# Tuning a helical minibinder against a bacterial RidA family protein

The target was a bacterial RidA family protein with this sequence: MSDIKRWQGQAKGRNRAVEHEGIVYTVATAGAPDRAIQEQTRLALQAIDDNLADAGSDKTRLLSVQIFLEDMDQKSAMDEVWCDWVGEDWQGWPQRACVGAKLAPNTLVEIVVTAAKN

The starting design was a 91-residue minibinder: GLSPEEEREQDERQQRSFQARFAVRAKIADVDRELSPLYRELNALRKQLKTAGEGERADLEAQIAELQEQMAPYKAKDAPLEAERKALYPQ

Folding the sequences together gives this model.
Amino acid sequence: MSDIKRWQGQAKGRNRAVEHEGIVYTVATAGAPDRAIQEQTRLALQAIDDNLADAGSDKTRLLSVQIFLEDMDQKSAMDEVWCDWVGEDWQGWPQRACVGAKLAPNTLVEIVVTAAKN
Amino acid sequence: GLSPEEEREQDERQQRSFQARFAVRAKIADVDRELSPLYRELNALRKQLKTAGEGERADLEAQIAELQEQMAPYKAKDAPLEAERKALYPQ
Repeated sequence: MSDIKRWQGQAKGRNRAVEHEGIVYTVATAGAPDRAIQEQTRLALQAIDDNLADAGSDKTRLLSVQIFLEDMDQKSAMDEVWCDWVGEDWQGWPQRACVGAKLAPNTLVEIVVTAAKN
Repeated sequence: GLSPEEEREQDERQQRSFQARFAVRAKIADVDRELSPLYRELNALRKQLKTAGEGERADLEAQIAELQEQMAPYKAKDAPLEAERKALYPQ
């Protein structure tokens, strides 16, 4: 059985990243409840960048992404930031779902990511 | 694996990388704080546009264009910081 590597975050009861058998799992929100959807998306993606880098991966290695939105009317605003972040090379794009969900107070977006290690 | 010395050196490089990433992200966060109220207004106008009648659309679109002009200086400050941030991560 191969080891499971873990990167501790600030939250009790969960890690900011986990890796097993070459697959990195991470999730982020903005951590800044006073920001608009564009800024919360950017902040969440910056945290994903950090978690992937520390786990030996990066955004060119994405496999699967789930995006949860508090308000689906904000999907196009979120996607503006996402498309800028993920880039224009379709060969680097993950498969992705984006769905509405009730999130923690003032959290507008939560992004769940799996990626391959480098 | 790595020797104890090699592990220490790797840890030090990762810490320097984290500090560099944190510093750039803090600068971006400062600019983004100024953009946030403008984005909230933009989002509200776009929501009104979804239910606007034909006669209302031009006025709403003009207000959106004016707001985007107000946002442009902040986005211009962000652009070089984003380039710097992206350069700190693997490709």

The binder used two helices to cover a largely helical, highly charged face of the target. Along helix 1, its Arg21 and Arg25 paired with target Asp50, and Arg21 also reached target Asp54. Farther along, binder residues from Asp32 to Asn43 met the target's Asp34–Ala36 loop and the helix that follows it. From helix 2 and the loop beyond, binder Arg85 and Tyr89 covered target Gln46, Asp49, Asp50 and Ala53.

All structures here were computed, and statements about binding describe predicted interface quality, untested by experiment.

## 1. D32Q

D32Q, in helix 1, was predicted to impair binding severely. Binder Asp32 had rested against target Glu39 and formed a salt bridge with target Arg42. Glutamine is longer and uncharged, but the mutant could not be placed reliably on the target, so there were no new contacts to interpret. The starting sequence remained the working design.

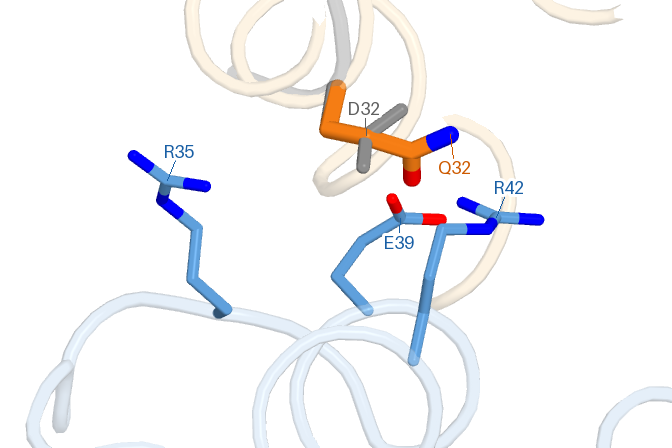
D32Q overlaid on the earlier pose, with the old side chain gray, the new one orange, and target Arg35, Glu39 and Arg42 blue. Each close-up shows one of several predicted models, with close polar atoms joined by dashes; the discussion ignores those that don't recur across predictions.

## 2. L35I

Computed binding fell sharply with L35I, also in helix 1. Binder Leu35 had only grazed target Glu39, yet with isoleucine the model found no dependable binding arrangement. A side chain branched near the backbone is less comfortable in a helix, which may have contributed, but so faint a contact did not explain the loss. Leucine stayed.

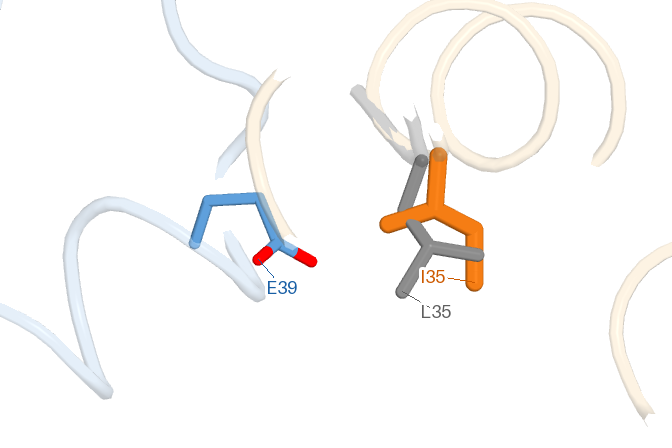
L35I overlaid on the earlier pose, beside target Glu39.

## 3. D32G

D32G was predicted to improve binding and became the working design. Glycine gave up the salt bridge to target Arg42 and merely brushed target Arg35 and Glu39. Binder Arg33 also lost its bridge to target Asp34. In exchange, binder Gln14, Leu35 and Ser36 settled against target Asp54, Glu39 and Ala36, respectively. Since glutamine had also removed the charge, the benefit more likely came from making room for the helix to seat itself.

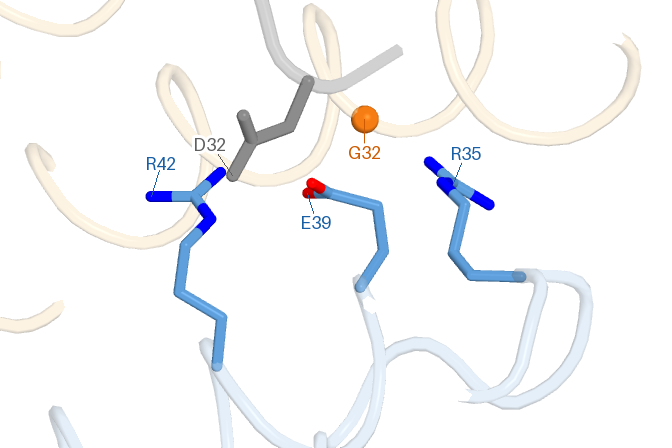
D32G with target Arg35, Glu39 and Arg42.

## 4. R33Q/D78W

R33Q/D78W, one mutation in each helix, left computed binding about the same and was not kept. Binder Gln33 still lay against target Arg35, without the charge repulsion that arginine had brought. At binder position 78, tryptophan traded a salt bridge with target Arg42 for packing against target Glu39 and Arg42. These effects may have cancelled, or each may have been small.

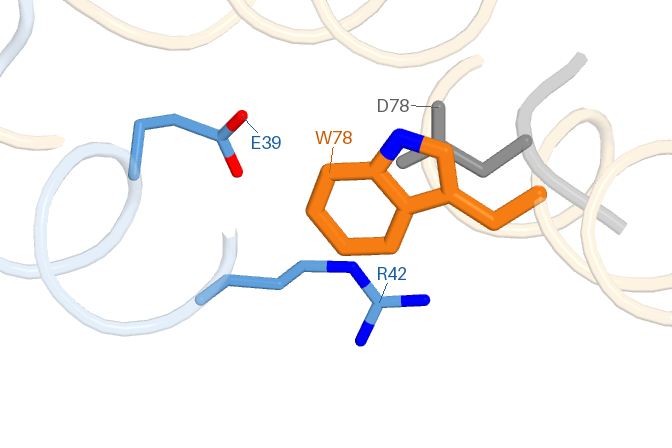
D78W with target Glu39 and Arg42.

## 5. Q14R

The Q14R mutant, altered early in helix 1, was expected to be a weaker binder. Binder Gln14 had hydrogen-bonded to target Trp7 and the backbone of target Asp54, while resting against the latter. Arginine lost these contacts and brought a positive charge near target Lys5, a plausible reason for the decline. Glutamine was retained.

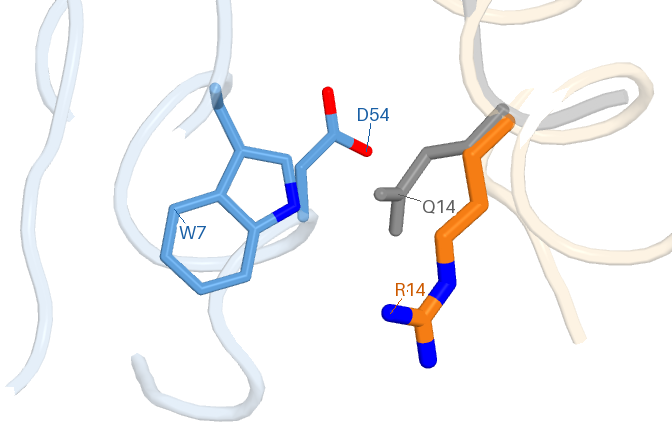
Q14R with target Trp7 and Asp54.

## 6. Q14Y

Q14Y made no appreciable difference to predicted binding and was set aside. Tyrosine only skimmed target Trp7 and Asp54, forfeiting glutamine's hydrogen bonds, and binder Tyr89 lost its bond to target Asp50. The Gln14 bonds therefore looked dispensable, suggesting that arginine's trouble had more to do with its charge.

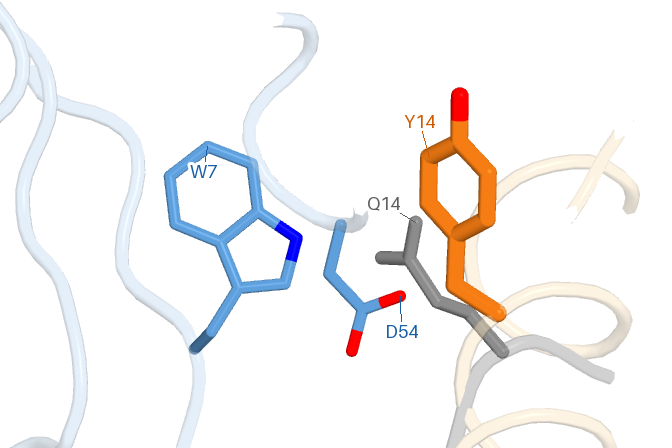
Q14Y with target Trp7 and Asp54.

## 7. F18Y/N43H

Computed binding went down with F18Y/N43H, both in helix 1. Binder Tyr18 kept phenylalanine's contact with target Arg16 and added target Gly9, whereas binder His43 lost asparagine's hydrogen bond to target Gln38 and found no lasting partner. Binder Arg25 also exchanged its salt bridge with target Asp50 for hydrogen bonds elsewhere. Either mutation could have been responsible, and neither was kept.

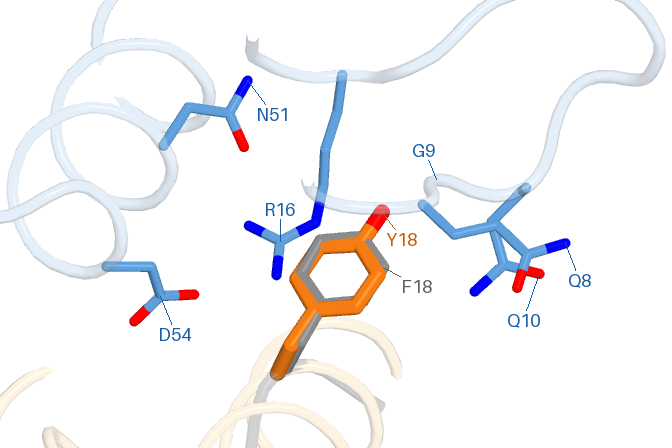
F18Y among target residues including Gly9, Gln10, Arg16 and Asp54.

## 8. R85I

R85I, in helix 2, was predicted to impair binding greatly and was dropped. In the working design, binder Arg85 lay across target Gln46 and paired with target Asp50. Short, nonpolar isoleucine hardly reached Gln46. The binder shifted, and its Arg25 also lost the bridge to Asp50, suggesting that Arg85 helped hold both helices in register over this acidic patch.

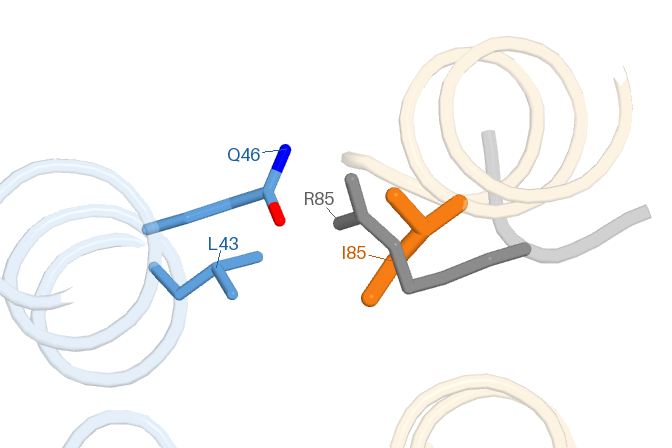
R85I with target Leu43 and Gln46, the old binder overlaid on the new pose.

## 9. E82R

E82R gave what was expected to be a far weaker binder. Binder Glu82, about a turn from Arg85 on helix 2, had hydrogen-bonded to target Gln46. The mutant yielded no trustworthy complex, leaving the cause uncertain, though another positive charge near binder Arg85 and target Arg42 could have been unfavorable. Glutamate stayed.

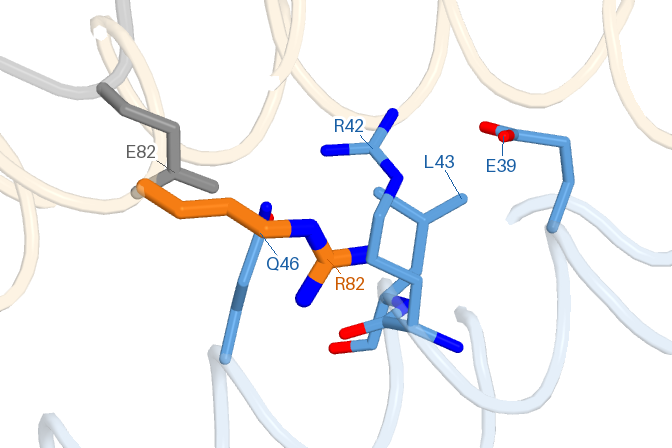
E82R overlaid on the earlier pose, with target Glu39, Arg42, Leu43 and Gln46.

## 10. Y39W

Computed binding went up with Y39W, in helix 1, and it joined D32G in the working design. Binder Tyr39 had lain over target Gln38 and Glu39. Tryptophan preserved that packing and added a hydrogen bond to Glu39, so its broad ring and NH donor probably suited these long polar side chains. Farther off, binder Arg21 and Arg25 both gained packing against target Asp50, although binder Phe22 parted from target Gln10.

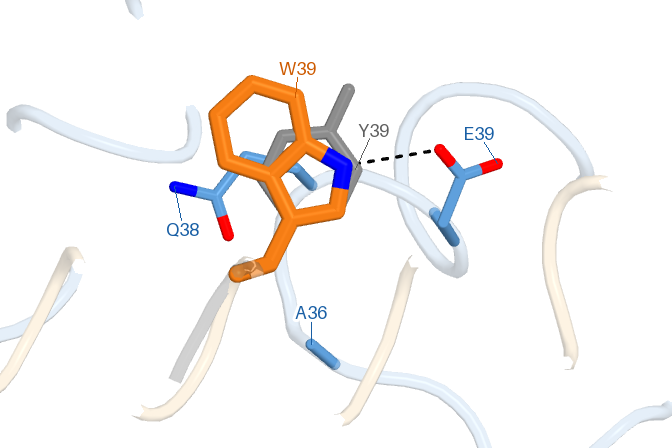
Y39W with target Ala36, Gln38 and Glu39.

## 11. K27R/D78N

Predicted binding was essentially unchanged by K27R/D78N, which was not carried forward. Binder position 27, in helix 1, had no persistent target contact with either side chain. In helix 2, neutral Asn78 lost aspartate's salt bridge to target Arg42, and binder Arg85 lost its bridge to target Asp49. As with tryptophan at position 78, the design seemed able to spare that link to Arg42.

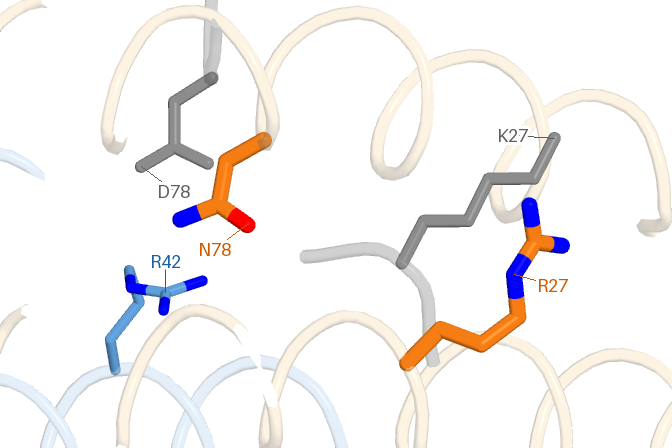
D78N and K27R, shown with target Arg42.

## 12. G32D/W39N

G32D/W39N was predicted to impair binding and was discarded. The binder adopted a different pose, in which its restored Asp32 met target Pro33 and Asp34 and paired with target Arg35, at the price of charge repulsion from Asp34. Binder Asn39 hydrogen-bonded to Asp34 instead of covering target Gln38 and Glu39. Losing both the ring and the room left by glycine plausibly hurt, but their shares could not be separated.

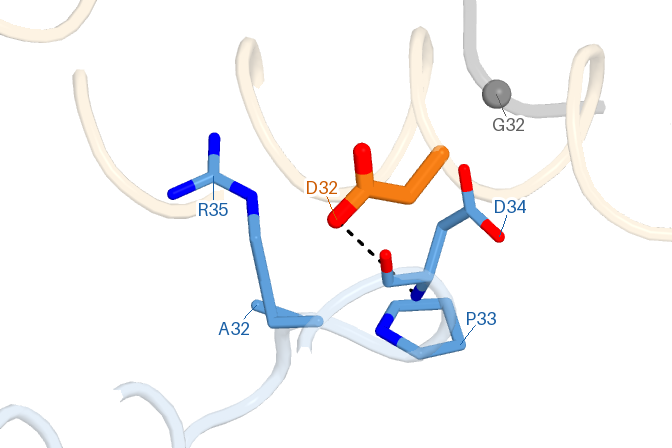
G32D with target Ala32, Pro33, Asp34 and Arg35, the old binder overlaid on the new pose.

## 13. R25F/I28F

With R25F/I28F, in the middle of helix 1, computed binding dropped steeply. Binder Arg25 had run along target Gln46 and Ala47 to pair with Asp50, while binder Ile28 leaned on Gln46. In the shifted complex, the new Phe25 met target Leu43 and Phe28 met target Arg35. Two bulky rings apparently made a poor substitute for the original fit and charge pairing, and neither was kept.

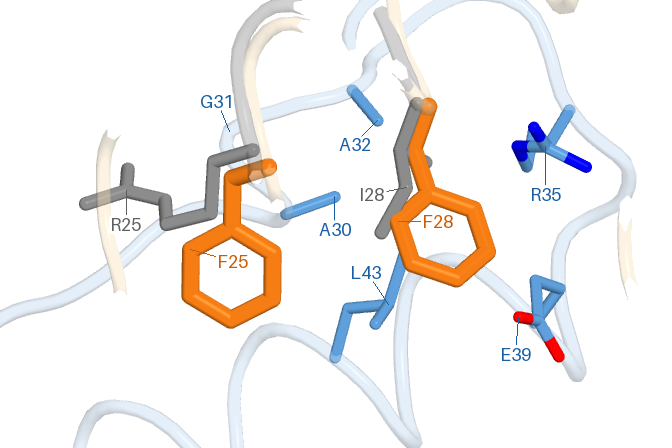
R25F and I28F with target residues including Arg35, Glu39 and Leu43, the old binder overlaid on the new pose.

## 14. D78N/E82D

The helix 2 mutant D78N/E82D was expected to bind about as well as the working design, which stayed in place. Binder Asp78 and Glu82 had both paired with target Arg42, and Glu82 also bonded to target Gln46. In a different pose, both new residues turned to target Arg35, Asn78 through a hydrogen bond and Asp82 through a salt bridge. These may have offset the losses, even with Asp82 near acidic target Glu39.

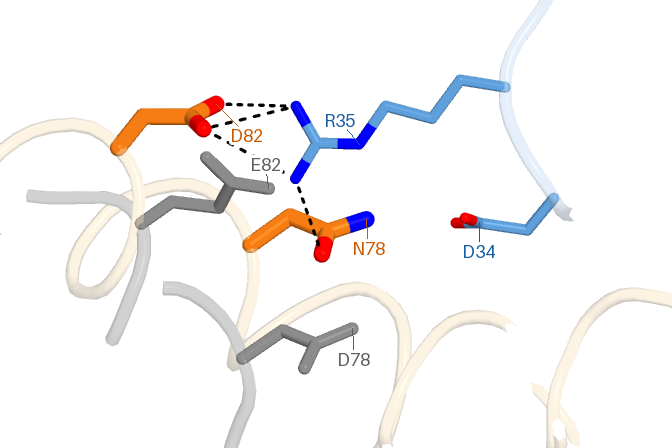
E82D and D78N with target Asp34 and Arg35, the old binder overlaid on the new pose.

## 15. R40I

Computed binding held level with R40I, in helix 1, and the mutation was not adopted. Isoleucine kept arginine's contact with target Ala36 but could not make its hydrogen bond to the backbone of target Asp34. Binder Ser36 also lost its packing against Ala36. Neither interaction appeared to carry much weight.

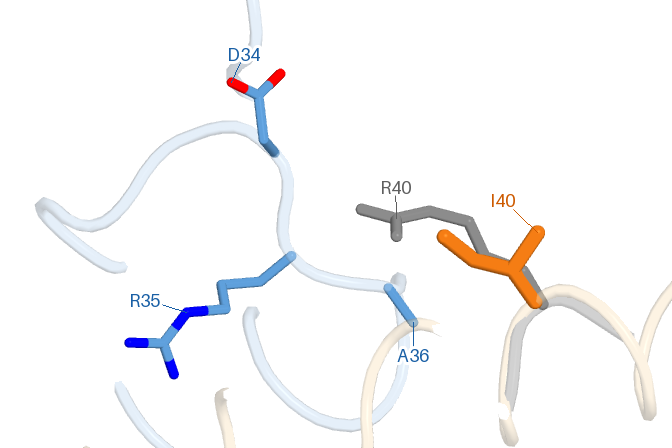
R40I with target Asp34, Arg35 and Ala36.

## 16. Q14N/G32N

Q14N/G32N was predicted to impair binding severely and was rejected. The shorter binder Asn14 made only glancing contacts, losing glutamine's hold on target Asp54, while binder Asn32 pressed against target Glu39. Binder Arg25 lost both its packing and its salt bridge with target Asp50. Refilling the space at position 32 would fit the earlier results as a cause, but Q14N could not be cleared.

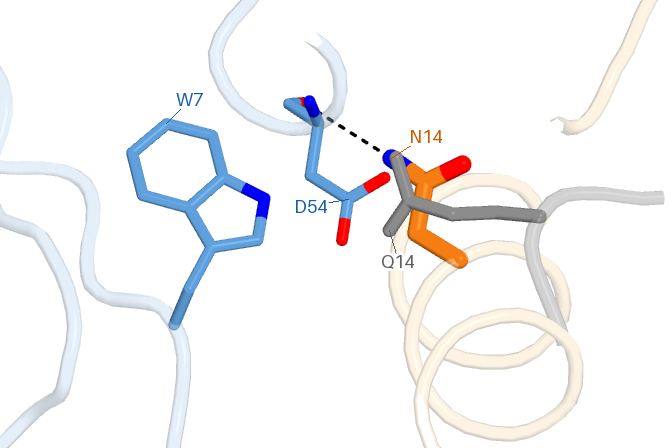
Q14N with target Trp7 and Asp54.

## 17. R85Q

The R85Q mutant was expected to be a much weaker binder, so arginine stayed. Binder Arg85 had rested on target Gln46 and, in this working design, paired with target Asp49. Glutamine hydrogen-bonded to target Arg42 and Gln46, but the binder slid and its Arg25 again lost target Asp50. With a polar and a nonpolar replacement faring alike, this position seemed to need arginine's charge and reach.

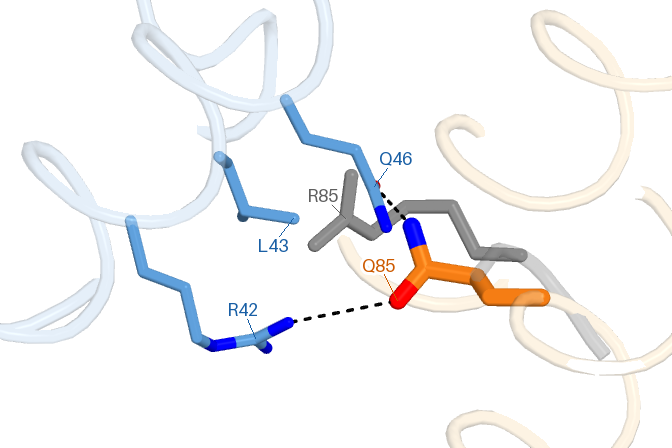
R85Q with target Arg42, Leu43 and Gln46, the old binder overlaid on the new pose.

## 18. L35I/A87G

L35I/A87G was predicted to improve binding, and both mutations entered the working design. Binder Ile35 sat against target Glu39, which leucine had scarcely reached, and binder Phe22 regained target Gln10. Position 87, in helix 2, had no regular target contact before or after. L35I alone had fared very badly in the starting design. Perhaps Gly32 and Trp39 now accommodated it, or Gly87 acted indirectly, but no mutant distinguished these possibilities.

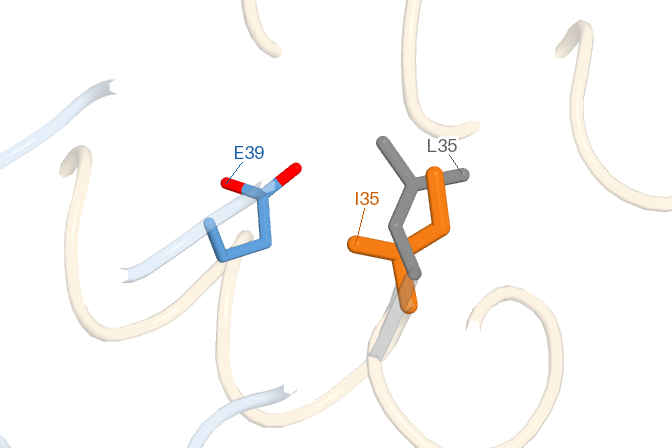
L35I with target Glu39.

## The final design and what the target wants

The best design overall carried D32G/L35I/Y39W/A87G. It had a confidently modelled interface and was predicted to bind far better than the start.

Its sequence was: GLSPEEEREQDERQQRSFQARFAVRAKIADVGREISPLWRELNALRKQLKTAGEGERADLEAQIAELQEQMAPYKAKDAPLEAERKGLYPQ

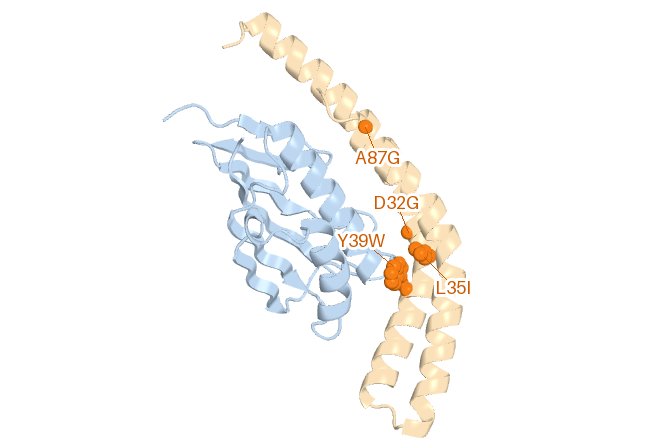
The final complex, with the target pale blue, the binder pale orange, and side chains that differ from the start as orange spheres.

The predictions favored long, positively charged binder side chains over the target's acidic Asp49, Asp50 and Asp54, supplied by Arg21, Arg25 and Arg85, with Tyr89 alongside. The evidence was most direct for Arg85. The bridge from Arg25 to target Asp50 disappeared in several mutants with lower computed binding, while Arg21 and Tyr89 were never mutated. Nearby, target Gln46 was best not confronted with arginine at binder position 82, where glutamate served and aspartate was tolerated together with D78N.

Around target Gln38 and Glu39, the predictions favored close fit: glycine at binder position 32, tryptophan at 39, and isoleucine at 35 only in the company of the other final mutations. Binder positions 27, 33, 40 and 78 accepted the replacements tried. The changes they disfavored included positive charge at 14 or 82, a neutral residue at 85, an amide side chain at 32, paired phenylalanines at 25 and 28, and the F18Y/N43H combination.